Interviewer: The target is a baseplate protein J-like domain-containing protein from Sphingomonadales: MRKEQAILTQLEGIPASYPAVEGVTGSALAVAWQRIEYHIAFRYTPRSVEWRVLSTGCEFIPPLAPVTGIEIQVGDDAPYSPETGPLGGYILPCGLVTITGSVGAGPAPAAVLEAVRRYAKYIESGSKLPVGVNRFSSGDADVSIRGDQVSPSMAMANSGAGDLLRPFRRVF

The starting minibinder is: HHHSSSSPNYVRTDITIRRKGKEPAKKISHIPKKFLDNFPSDGFPVPVSPEQYAGIYLEGPDTAILITVKINEKNQIETTKRRISLDEFLKLN

Predicted starting complex, target first:
């Protein structure tokens, strides 16, 4: 059953600045924070969000945390604050729902700050590794992807940031 | 002006799709480094236009989920998902 496809579109604001990390300056700070926050699905700096969801009426668990404000709108009706559900998410009506809000709150744990530092230093080094290969298969179909740059998941591992982030990574 | 190899601003990726009973199809992608640095995706990024890149995941023998990521005109990170066929994917630029 494929009726649980919930999110059609996500809009996420870009913070004007990120928490400072010792030894990291310029664009490397922003890139490292963005990659870290994507990896763990948790935001430490406030930003706006919007989701457009084709809801089955089930509880909606946001793909980003922490939610610091949320409103729901159906069509041209007035926006309202949703009720929370037993899984810590939000009760949505059936149909196309627009969800607007904000996510992100600090402070970031020390381990996350160290992960940002390691990742930033890794990408500043300009490391070039042998061609990476990813392979995807389903039935009689197979897709191979080869690149001459380290993928984001390999960079997370090779920098050592991934190990520090494991306790903070949300399962979603 | 399209590069056949990596450059300071691009990363080259080679994509090979093998399906039973069909000749292997190849797609060469040049991905701007800013997409790799600023817009991680759930899949392996592939370009779909000059302003965005996508991740692709196999869902069945002939279908995939295409995830696109871009910075929109309001300076927001816009992520969308849609289902496409592998034949349709191979026709994208």

Designer: All structures and binding effects here are computed, with none tested experimentally.

Interviewer: What do the binder mutations p.Thr16Glu and p.Leu36Tyr do to complex formation?

Designer: It is predicted to be favoured, so this candidate becomes the template for further mutations. Binder Leu36 hydrogen-bonds through its backbone to target Arg35, whereas Tyr36 reaches the backbone of target Val150, presumably with its hydroxyl. Position 16 keeps its backbone pairing with target Ser144. The new bond may help, but neither mutation is isolated.

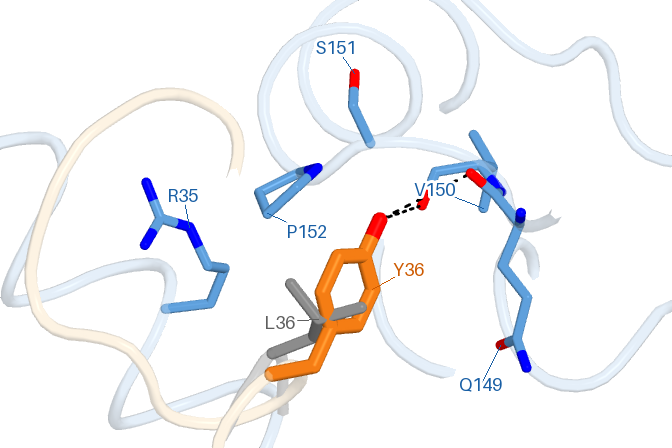
The p.Leu36Tyr site, with the old side chain gray, the new one orange, and target residues including Arg35 and Val150 blue. In every panel, a dashed line is a polar contact in that particular model; only those that persist from model to model count as bonds in the text.

Interviewer: Is the p.Glu78Ile candidate worse at binding than the template?

Designer: No, they're predicted to be comparable, and the template stays. Either side chain rests against target Leu11, so extra hydrophobicity seems to add little here.

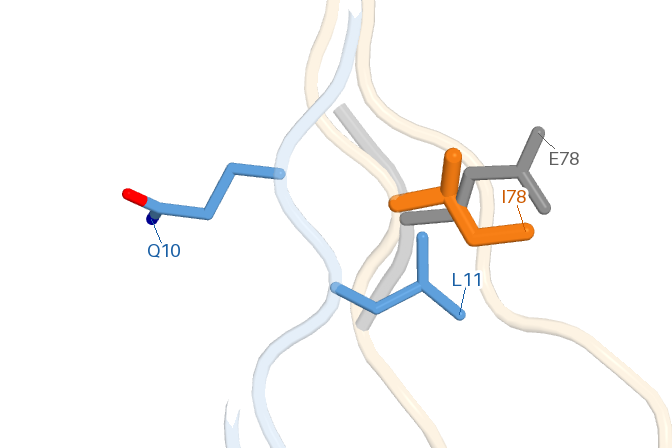
The p.Glu78Ile site beside target Gln10 and Leu11.

Interviewer: With p.Ile56Val, p.Thr79Asn and p.Lys81Trp, does the binder hold on any differently?

Designer: Yes, its predicted hold weakens, so none is kept. Binder Lys81 only grazes target Leu8, while Trp81 pairs with that backbone and lies against target Ile7, Thr9 and Gln10. Position 79 stays paired with target Gln10, but Val56 loses isoleucine's light contact with target Phe136 and Ile145. Added contacts need not mean a better design.

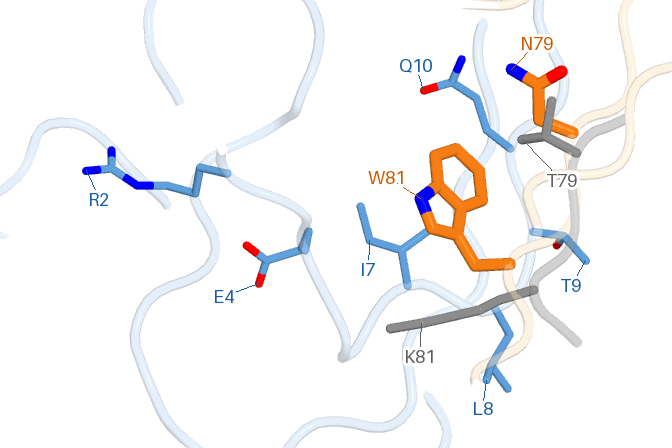
The p.Lys81Trp and p.Thr79Asn sites, with target residues including Ile7 through Gln10.

Interviewer: How would you classify the effect of p.Phe39Met with p.Ile77Glu on binding?

Designer: Decreased, by prediction, so the template stands. Binder Glu77 keeps the backbone pairing with target Glu12, but gives up isoleucine's contact with target Ile14 and brings like charges together, a plausible penalty. Position 39 trades a backbone bond to target Arg35 for contact with target Pro152.

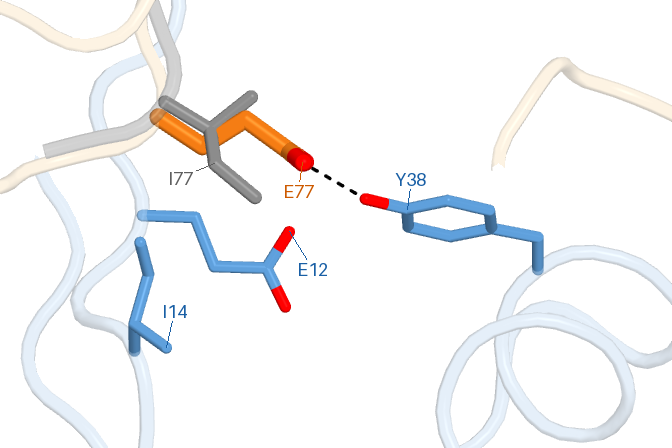
The p.Ile77Glu site among target Glu12, Ile14 and Tyr38.

Interviewer: What is the forecast for complex formation with p.Thr80Met?

Designer: It is predicted to be favoured, and Met80 joins the template. Both residues touch target Thr9, though flexible, nonpolar methionine may fit it better. Elsewhere, binder Val46 gains contact with target Ile145, while binder Ser41 loses a bond to target Arg35.

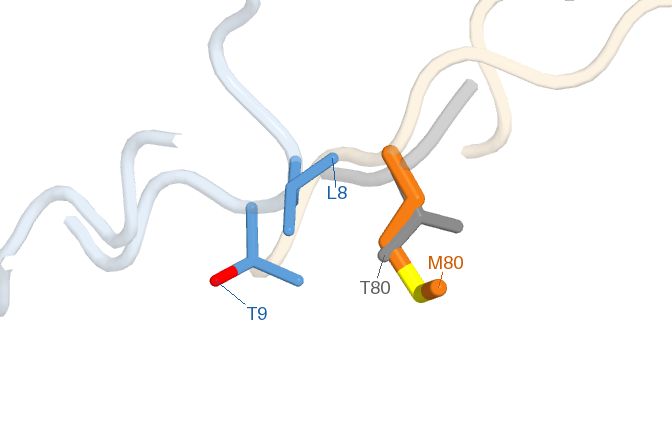
The p.Thr80Met site beside target Leu8 and Thr9.

Interviewer: Does a candidate with p.Glu16Thr, p.Leu58Arg and p.Gly60Asp bind worse than the template?

Designer: Yes, far worse in the prediction, and it is dropped. Binder Leu58 nestles against target Phe136, Ser137, Ser138, Ala141 and Val143, while Arg58 finds no lasting contact, suggesting that charge suits this largely nonpolar patch poorly. Binder Asp60 also loses glycine's backbone bond to target Ser138. Position 16 keeps its pairing.

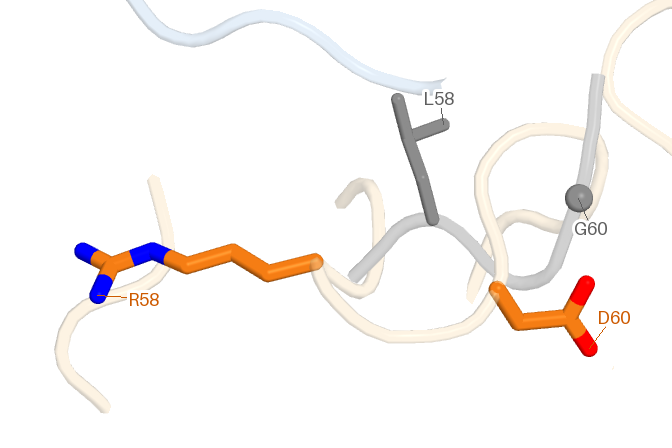
The p.Leu58Arg and p.Gly60Asp sites, with the old binder superimposed on the new pose.

Interviewer: If we swap in p.Glu16Ile, p.Asn38Leu and p.Phe44Tyr, does the hold change?

Designer: Yes, it is expected to improve, and all three enter the template. Binder Tyr44 keeps phenylalanine's contact with target Ile145 and Gly147 and adds hydrogen bonds to the backbones of target Gly132, Gln149 and Ser151, which plausibly suit a hydroxyl. Binder Leu38 exchanges asparagine's bond to target Gln34 for nonpolar contact with target Ile14, while position 16 pairs as before. Their separate contributions are unknown.

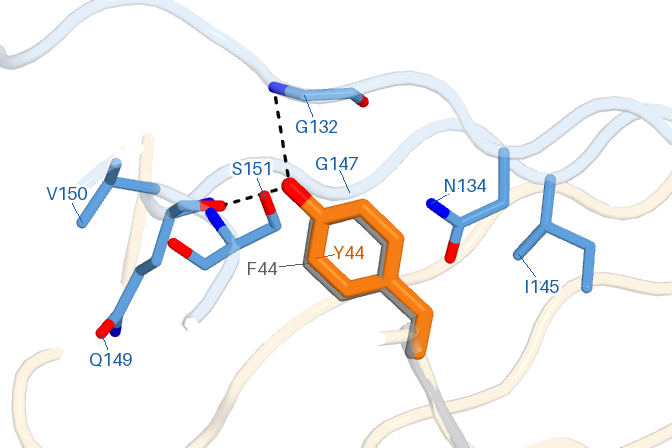
The p.Phe44Tyr site, with target residues including Gly132, Ile145, Gln149 and Ser151.

Interviewer: Is binding increased, decreased or unchanged by p.Thr13Ile, p.Asp42Glu and p.Tyr44Phe?

Designer: Predicted binding is decreased, so the template stays. Without the hydroxyl, binder Phe44 loses those hydrogen bonds and settles against target Phe136, Val143 and Ile145. Binder Glu42 lacks aspartate's salt bridge to target Arg169, and position 13 remains peripheral. Either loss could matter.

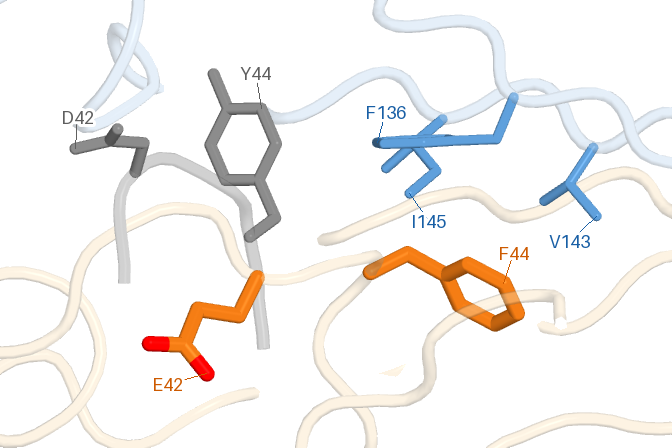
The p.Tyr44Phe and p.Asp42Glu sites with target Phe136, Val143 and Ile145, the old binder superimposed on the new pose.

Interviewer: How does complex formation respond to p.Asp42Glu with p.Gly55Thr?

Designer: It is predicted to be favoured, and both join the template. Here binder Glu42 keeps the bridge to target Arg169, touches target Tyr38, and hydrogen-bonds to target His39 and Ser153. Its longer reach may pay off only in some settings, perhaps with binder Tyr44 present. Position 55 makes no stable contact either way, though Thr55 could help indirectly.

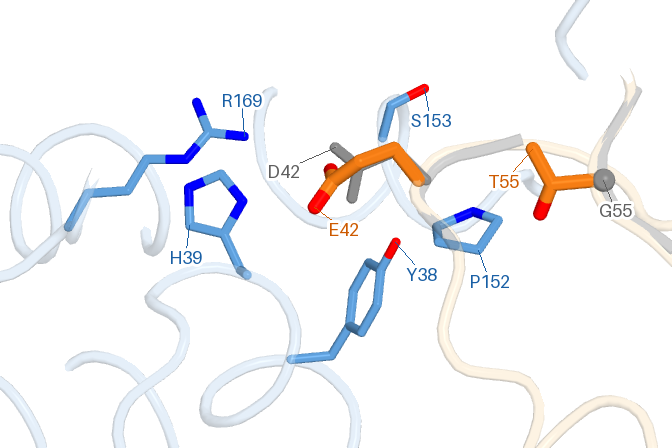
The p.Asp42Glu and p.Gly55Thr sites, with target residues including Tyr38, His39, Ser153 and Arg169.

Interviewer: Is binding worse with p.Asp14Ile and p.Leu58Arg?

Designer: Yes, it is modelled as far worse, and neither is kept. Binder Arg58 retains only target Ser137 from leucine's broad patch, while position 14 still pairs with target Arg146. Losing leucine's nonpolar fit is again a likely cause, though not isolated.

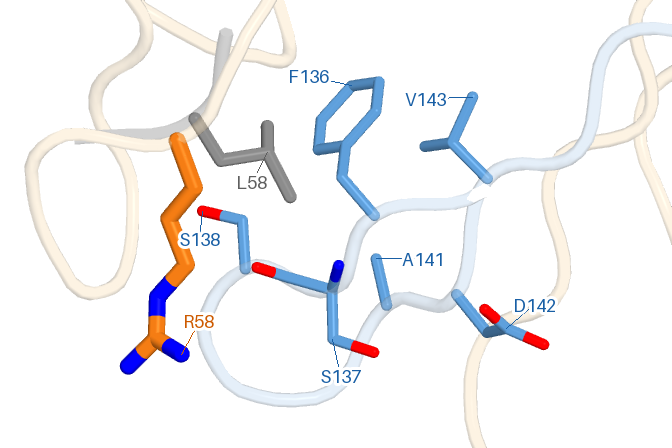
The p.Leu58Arg site, with target residues including Phe136, Ser137 and Val143.

Interviewer: Do p.Pro40Tyr and p.Met80Tyr alter the binder's grip?

Designer: Yes, the predicted grip weakens greatly, so the template stands. Binder position 40 still touches target Tyr38 but loses its backbone bond there, and position 80 still meets target Thr9. Binder Leu38 also leaves target Ile14. Losing proline's rigidity may unsettle the loop, or either ring may be too bulky.

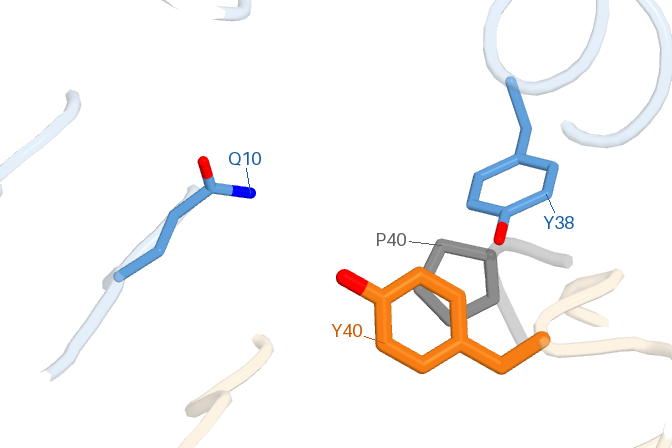
The p.Pro40Tyr site with target Gln10 and Tyr38.

Interviewer: How do you classify binding with p.Thr13Val and p.Asp14Glu?

Designer: About unchanged, by prediction, and neither is adopted. Binder position 13 only skims target Ile145 through Gly147 either way. Position 14 bonds to target Arg146 through backbone atoms, which both acids supply.

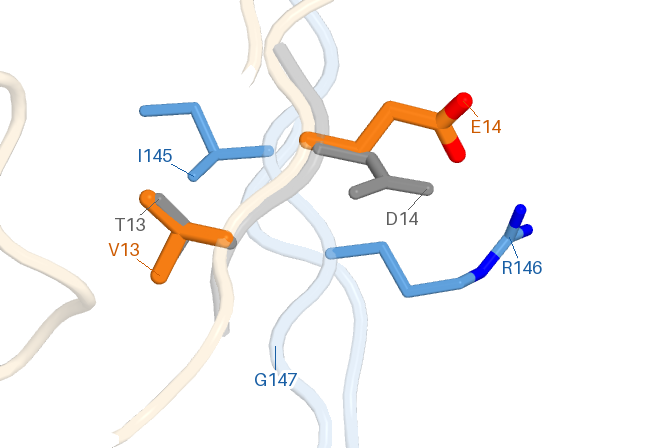
The p.Asp14Glu and p.Thr13Val sites beside target Ile145, Arg146 and Gly147.

Interviewer: What happens to complex formation with p.Lys20Tyr and p.Gln76Glu?

Designer: It is predicted to be strongly disfavoured, so both are dropped. Binder position 20 still touches target Asp140, even adding a backbone bond, and position 76 still meets target Leu11. Elsewhere, contacts with target Ile14, Arg35 and Asp148 are lost. A more negative binder may be unwelcome near target Asp140 and Glu12, but the local contacts don't explain so large a drop.

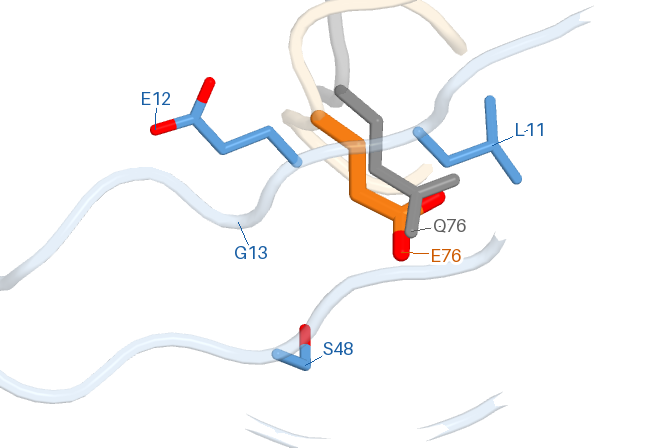
The p.Gln76Glu site with target Leu11, Glu12, Gly13 and Ser48.

Interviewer: Is the candidate with p.Ile15Leu, p.Asp37Gln and p.Leu38Asn a worse binder?

Designer: Yes, it is predicted to be far worse, and the template stays. Binder Leu15 keeps target Ile145 and adds target Val143. However, binder Gln37 only brushes target Val31, where aspartate sits snugly, and polar Asn38 loses leucine's contact with target Ile14. The binder's helix may be less well seated.

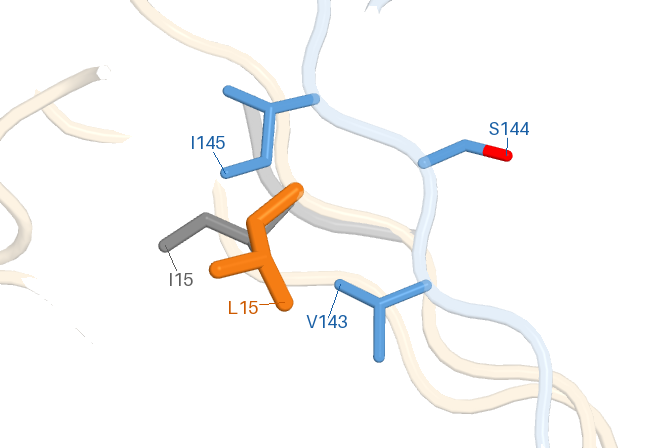
The p.Ile15Leu site beside target Val143, Ser144 and Ile145.

Interviewer: Does swapping in p.Asp14Tyr change the hold?

Designer: Not really; the computed hold is much as before, so Asp14 stays. The backbone pairing with target Arg146 persists, again suggesting that this side chain matters little.

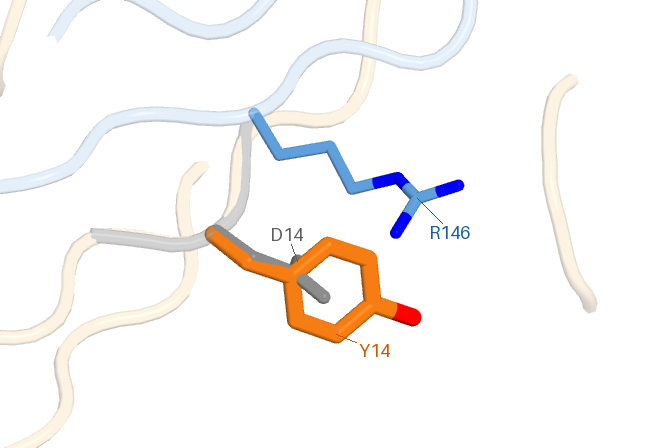
The p.Asp14Tyr site beside target Arg146.

Interviewer: Does p.Glu59Thr leave binding increased, decreased or unchanged?

Designer: Greatly decreased, in the prediction, so Glu59 stays. Both residues merely graze target Ser138, so direct contacts don't explain it. Binder Lys33 and Leu38 lose contact with target Gln149 and Ile14, respectively, hinting at a wider shift.

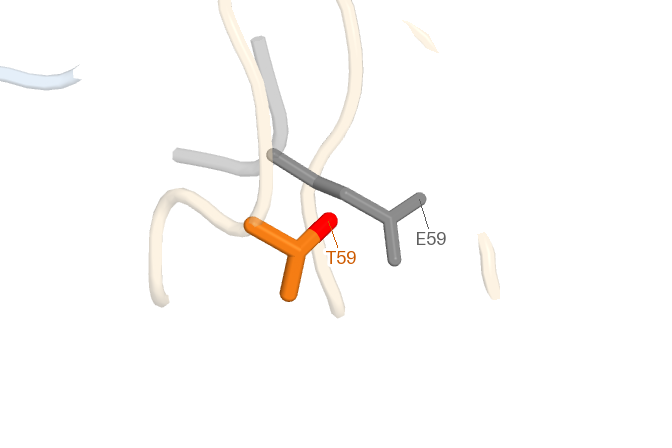
The p.Glu59Thr site on the binder.

Interviewer: Which design comes out best?

Designer: The template carrying p.Thr16Ile, p.Leu36Tyr, p.Asn38Leu, p.Asp42Glu, p.Phe44Tyr, p.Gly55Thr and p.Thr80Met. It is predicted to bind far better than the start, with a confidently modelled interface.

Its sequence is: HHHSSSSPNYVRTDIIIRRKGKEPAKKISHIPKKFYDLFPSEGYPVPVSPEQYATIYLEGPDTAILITVKINEKNQIETMKRRISLDEFLKLN

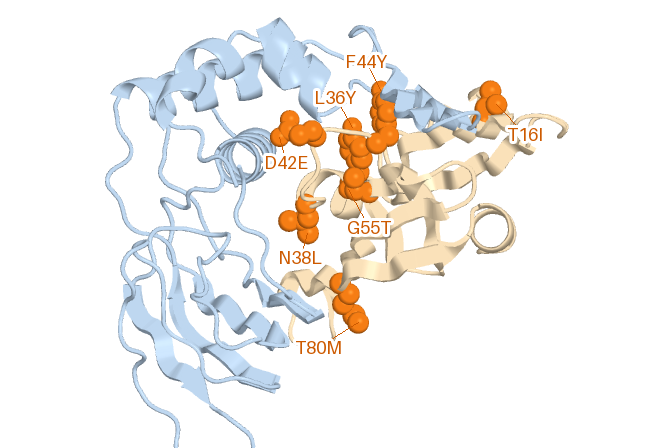
The whole final complex, with the target pale blue, the binder pale orange and side chains that differ from the start as orange spheres.

Interviewer: What does this target want from a binder?

Designer: The predictions favour backbone pairing along two target stretches: binder positions 12, 14, 16 and 18 with target Asp148 to Asp142, and positions 77 and 79 with target Glu12 and Gln10. Binder positions 14 and 78 appear tolerant of change.

They also favour nonpolar side chains: binder Leu58 against target Phe136 and Val143, binder Leu38 and Ile77 against target Ile14, and binder Met80 on target Thr9. Binder tyrosines 36 and 44 offer hydroxyls to the target's backbone, and alongside Tyr44 and Thr55, binder Glu42 reaches target His39 and Arg169. Of the gains, only Met80's is isolated.

They argue against threonine in place of binder Glu59 and, less certainly because these come in combinations, against arginine at 58, glutamate at 77, replacing Pro40, or pairing Tyr20 with Glu76.